Fitting a nanobody to an acidic, partly greasy site on an SseB domain

A surface that mixes carboxylates, exposed backbone and hydrophobic side chains poses a chemical problem: a binder must cover the greasy parts without stripping water from polar groups it cannot pair with. The target here, an SseB protein N-terminal domain-containing protein from Betaproteobacteria, offers such a surface.

Target sequence: MMENEVFIPKNELEKKLLAAWEGSLSGDEFMHELMVSEVFMPIEDDEVMPGVQRSAHAQPLVLEAEDGVKVLAVFTSPDRAKPFLKDYPQYGGGLLTEFKWVLEKMGAGHGVALNPGCEVGFDMEPEMLSQLS

Starting nanobody: QVQLVESGGGLVQAGGTLKLSCAASGSLSGIVFIAWYRQAPGKQRELVASIRIIGIPTYADSVKGRFTISKDNAENTLYLRMNSLKPEDTAVYYCKAVEFDGGEFEQYWGQGTQVTVSS

Folding the sequences together gives this model.
């Protein structure tokens, strides 16, 4: 009988992430899958201030790494984001969007945190992301 | 190669404090994940705390407010300060680092340090 606190994959991307994390899938194979997969990207919107002010455009959740590099937060599913977003109440929703489009939109020089706060997840530095293009 | 060595474990009474250290030898460049885990007998290994993912520490709910993770980049050392220890914190504590290098994720685990909390 499985107990709580284990990573149970909820989609194909998460199955491959766990496999890569445990060493049964190559990291390059996972990165290829990620590039063609949808990820959940938290978006700041009017939920914090409904009806009074409106955002002209959505702003993704951007974090700062210890070296000052800006890092975009993305998740393998909305459920992975929920515990993390408890600390970010202005980010009550998000977009399911292809990871490659995230990279194209955010431009060079940003990192990505995949599943921040989850036991199965990792940080990608800008140099690592440039090799995916 | 990165080699991780934990220290600071031991036997302590409930309510006590311990500080764990994880000394890294070798380069930490390319590290994409670094954290403390623990494993109690008969249970699955669980994440306790991580740092470097978001610029702020992340903690399991069971240790929030009691444990503090920190990192000394100059000494390549990861720390876990554990306050208000409870018998359920009894476990082997491991340091973990994950490196992405040459198209592969490489995992490095320390040997573990035993923490035993008595009532």

All structures and outcomes here are computed, and no assay stands behind them. Numbering runs sequentially along each chain, without an antibody scheme. Substitutions are always in the binder, and each variant is built on and compared with the best design so far, called the working design.

We begin with Q to H at position 107 in CDR3, where glutamine hydrogen-bonds to the backbone of target W21. The thing to know about this substitution is that it greatly strengthens the predicted interaction. Histidine keeps the bond and also rests against W21, as binder F105 now does. A flat, polar ring probably suits the spot because it can do both jobs. H107 enters the working design.

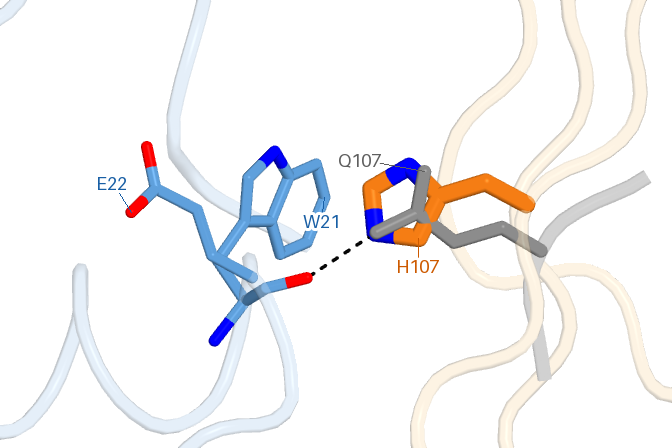
Q to H at position 107 near target W21 and E22, with the old side chain gray, the new one orange and target residues blue. These views use one predicted model apiece and draw its polar contacts as dashes; the text follows the consensus of the predictions, so the two can differ.

The next variant pairs R to N at position 52 in CDR2 with G to S at 103 in CDR3. R52 forms a salt bridge with target D123 and hydrogen-bonds to the backbone of L114, N115 and F122, while G103 pairs with the backbone of target G27 and D28. In summary, the pair is a predicted setback. Serine keeps the backbone bonds, but the short, neutral asparagine only grazes the target. Losing arginine's network is the likelier cause, though neither change is isolated. Both are dropped.

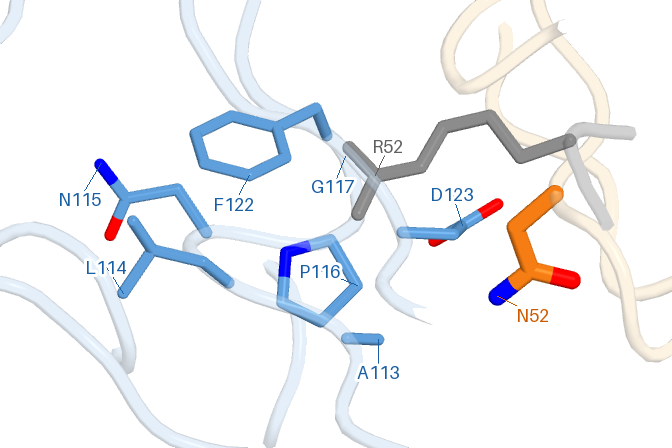
R to N at position 52, with target residues A113 to G117, F122 and D123.

Now take I to N at position 51 with K to W at 96. The old residues only brush target E66 and W21, respectively. Predicted binding is much weaker. Tryptophan lies against W21, but binder V32 loses its backbone bond to target D123. The contacts hardly explain so large a drop; the added bulk, or a polar residue at the usually buried position 51, may disturb the nanobody itself. Neither is kept.

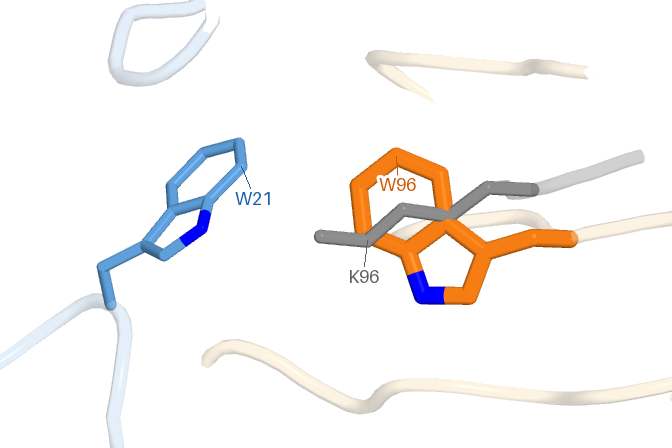
K to W at position 96, beside target W21.

G to N at position 103 alone replaces the glycine that pairs with target G27 and D28. Swapped into the working design, it impairs modelled binding. Those backbone bonds survive, while the bond from binder V32 to target D123 and some packing elsewhere disappear. The local contacts offer no clear reason, and glycine stays.

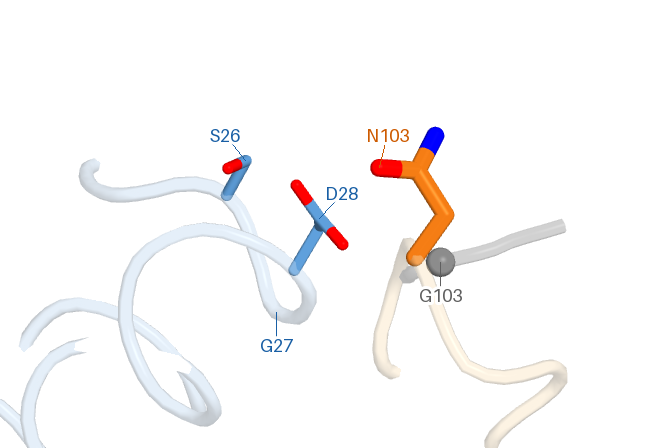
G to N at position 103, with target S26, G27 and D28.

Another variant combines F to Y at position 100 with G to L at 103. F100 sits against target G27, M31 and M128, and G103 makes its backbone pairing. This variant is predicted to be a stronger binder than the working design. Tyrosine retains the ring's contacts, and leucine keeps the backbone bonds while leaning on D28. Extra buried surface may help, but the credit cannot be divided. Both are carried forward.

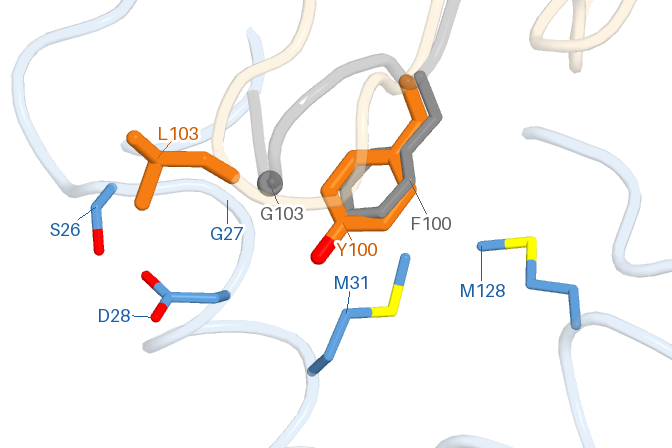
F to Y at position 100 and G to L at 103, with target S26, G27, D28, M31 and M128.

Next come Y to E at position 100 and F to Y at 105. Y100 covers target G27, M31 and M128, and F105 touches A20, W21, G27 and F122. With these substitutions, the binder is expected to bind far less avidly. The pose shifts, glutamate finds no lasting partner, and Y105 retains only A20 and W21. A carboxylate is plausibly a poor cover for methionines on an acidic surface, although the new hydroxyl could also contribute. Both are discarded.

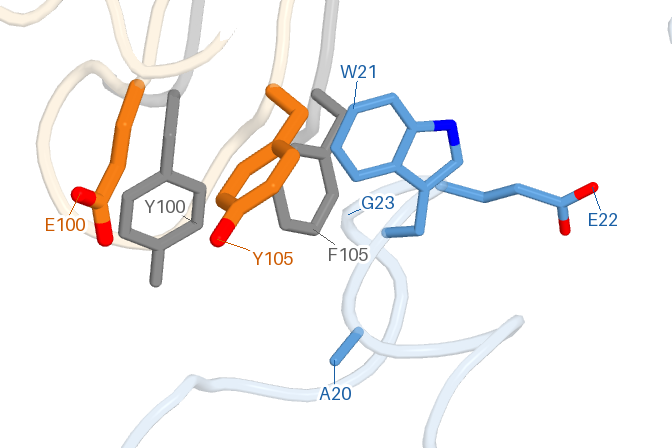
Y to E at position 100 and F to Y at 105, with target A20 to G23 and the old binder laid onto the new pose.

V to Q at position 32 in CDR1 comes with I to L at 53. V32 touches target F122, and both residues bond to D123 through their own backbones. The point to take from this pair is that it strengthens the predicted interaction. Glutamine lies along F122 and D123 and bonds to the D123 backbone, while leucine keeps its bond and packs against D123 and E125. The pose shifts, bringing binder K96 into a salt bridge with target E119 and I54 into backbone pairing with E66. The gain may reflect this overall reseating. Both substitutions join the working design.

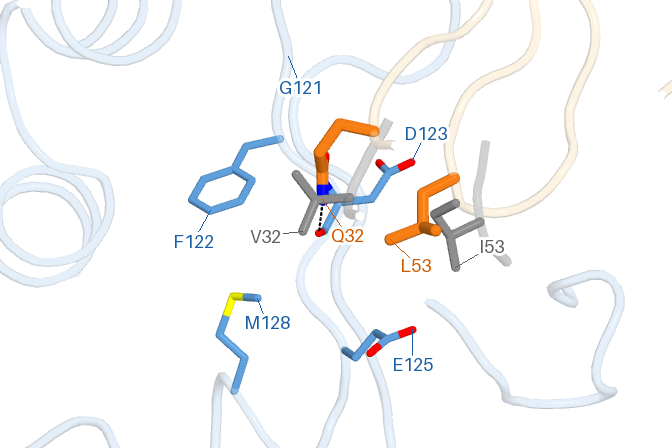
V to Q at position 32 and I to L at 53, with target G121, F122, D123, E125 and M128.

Consider R to W at position 52. Arginine now bonds to the backbone of target L114, N115 and C118, alongside its D123 salt bridge. The verdict is a large predicted setback. Tryptophan touches W21, V120, G121 and D123, but keeps only the C118 bond, and the bridge from binder K96 to E119 also goes. Packing apparently cannot replace a charged group with several hydrogen-bond donors. Arginine stays.

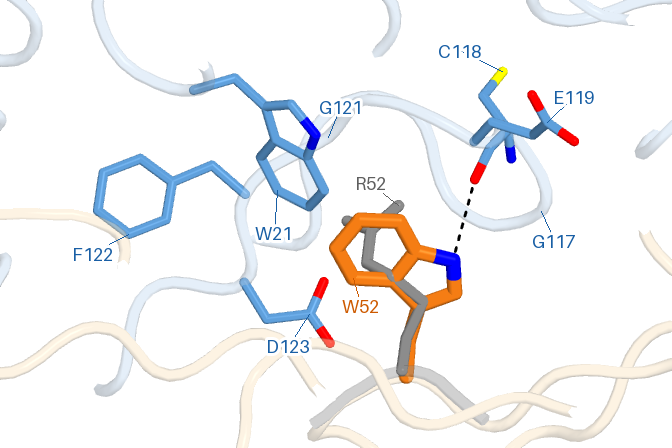
R to W at position 52, with target W21, G117, C118, E119 and G121 to D123.

R to K at position 52 exchanges the same well-connected arginine, together with E to D at 104, where glutamate has no consistent contact. Modelled binding is weaker. Lysine bonds only to target C118 and misses the D123 bridge, while aspartate skims L25 to G27. This suggests that arginine's reach and forked head matter beyond its charge, though D104 is not ruled out. Neither is adopted.

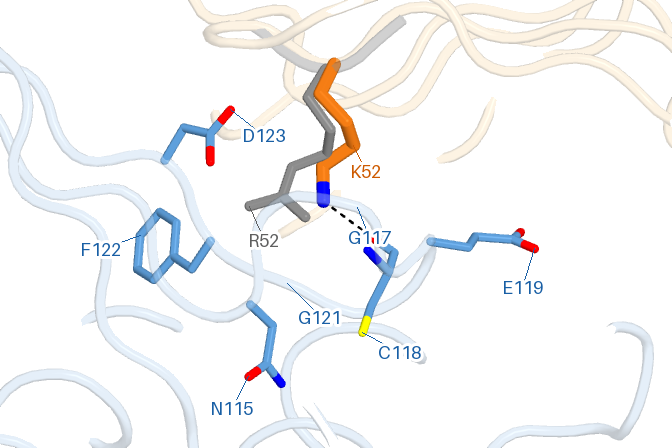
R to K at position 52, with target N115, G117 to E119 and G121 to D123.

L to N at position 103 is combined with E to Q at 104. L103 now holds only a backbone pairing with target G27, and E104 is unengaged. Placed in the working design, the pair does not appreciably alter predicted binding. The backbone bond persists and glutamine just reaches G23 and S26, so little is traded. The working design stands.

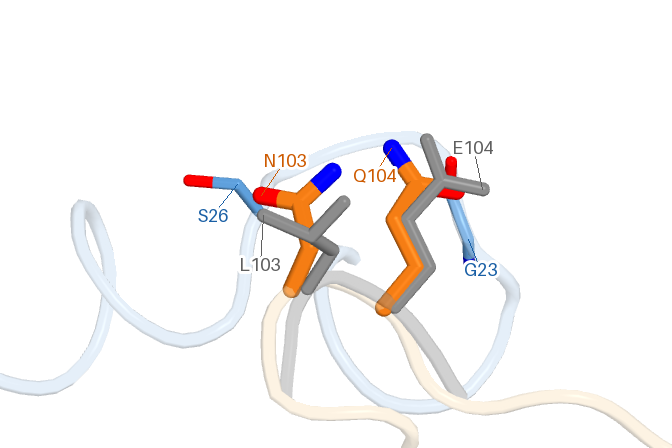
L to N at position 103 and E to Q at 104, with target G23 and S26.

F to L at position 33 accompanies L to N at 103. F33 contacts target W21 and E119, and L103 pairs with G27. This variant is about level with the working design in computed binding. Leucine gives up E119 but still covers W21, which may be the contact that counts, and the G27 bond remains. Neither change is kept.

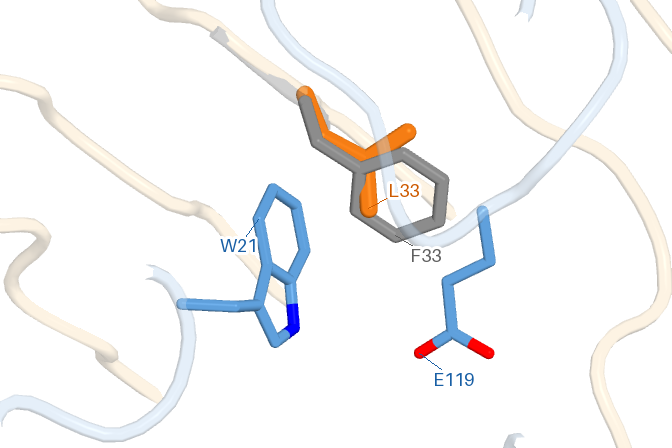
F to L at position 33, with target W21 and E119.

I to S at position 54 is tried with E to Q at the unengaged 104. I54 packs against target V71 and D123, and its backbone bonds to E66 and D123. With these changes, the binder is predicted to bind much as before. Serine loses the packing and the E66 bond but adds a hydrogen bond to D123, perhaps an even exchange. Q104 bonds to the G23 backbone, and binder R52 swaps L114 and N115 for E119 and G121 as backbone partners. The working design is unchanged.

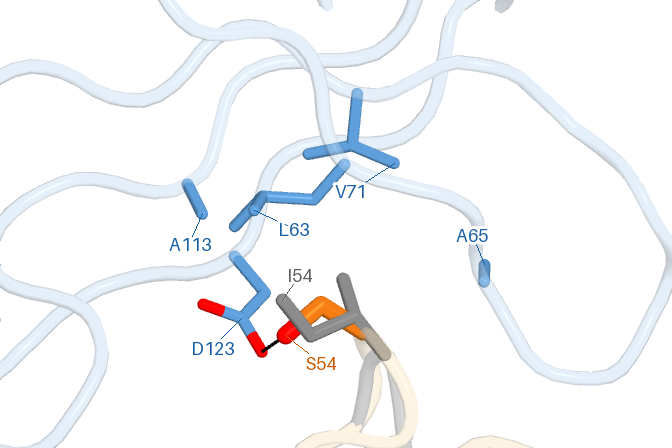
I to S at position 54, with target L63, A65, V71, A113 and D123.

E to Q at position 104 alone replaces a glutamate without a regular partner. What to know here is that it leaves the predicted interaction essentially alone. Glutamine bonds to the backbone of target G23, but an exposed bond probably gains little over one to water. Glutamate stays.

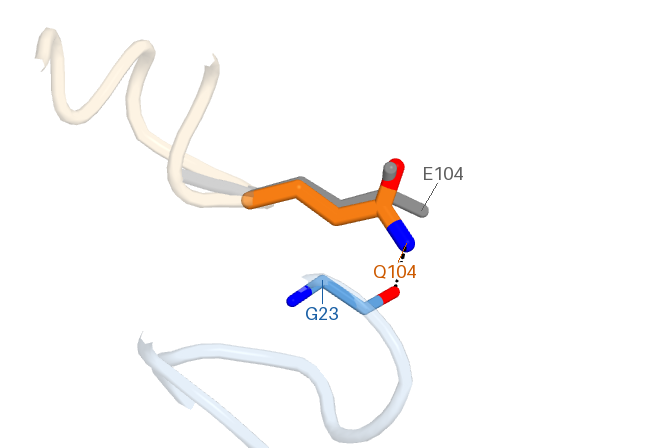
E to Q at position 104, beside target G23.

G to D at position 55 comes with Y to R at 100. G55 grazes target E66, and Y100 rests on G27, F122 and M128. The pair amounts to a predicted setback. Arginine keeps F122, bonds to the D123 backbone and bridges to E125, but leaves G27 and M128. Aspartate finds no partner, and binder I54 loses its backbone bonds. Either the missing ring or a new negative charge near E66 could be responsible. Both are dropped.

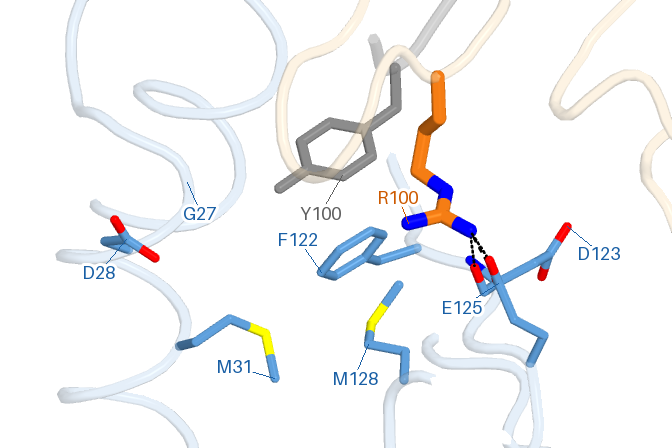
Y to R at position 100, with target G27, D28, M31, F122, D123, E125 and M128.

L to N at position 103 alone replaces the leucine paired with target G27. Predicted binding is about the same. The bond needs only backbone, which may explain the tolerance. Asparagine fares worse than glycine in the earlier design yet matches leucine here, so leucine cannot be assumed to drive the earlier gain. Leucine stays.

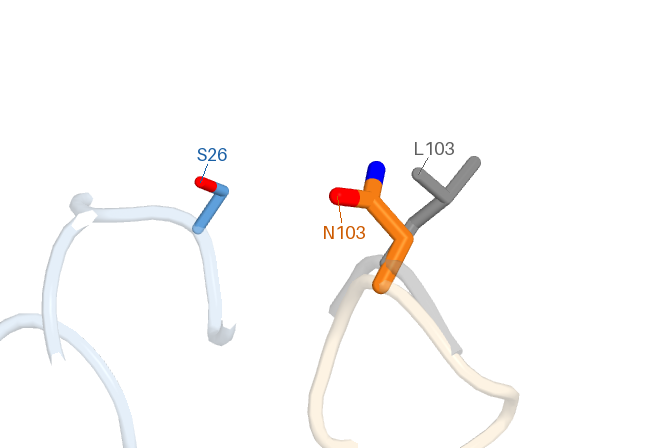
L to N at position 103, beside target S26.

The best design overall carries Q32, L53, Y100, L103 and H107. Its modelled interface is confident, and its predicted binding is far stronger than the starting nanobody's.

Final sequence: QVQLVESGGGLVQAGGTLKLSCAASGSLSGIQFIAWYRQAPGKQRELVASIRLIGIPTYADSVKGRFTISKDNAENTLYLRMNSLKPEDTAVYYCKAVEYDGLEFEHYWGQGTQVTVSS

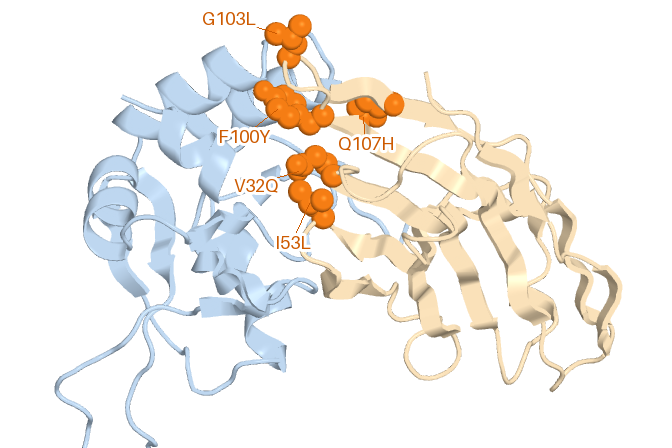
The final complex, with the target pale blue, the binder pale orange and the side chains that differ from the start as orange spheres.

The predictions favor a binder that covers the target's hydrophobic side chains while pairing with its acids and backbone. Around target W21, they favor histidine at binder position 107, supported by hydrophobic residues at 33, 98 and 105. They favor an aromatic ring at 100, over target G27, F122 and M128. At target D123 and the nearby backbone, they favor arginine at 52, flanked by Q32 and L53, which are tested only together. Binder K71 and K96 complement target E66 and E119. Positions 33, 54, 103 and 104 appear to tolerate the changes tried in the final design. The predictions argue against replacing R52, even with lysine, and, less directly because the changes come in pairs, against charge at 100, Y105, D55, and N51 with W96.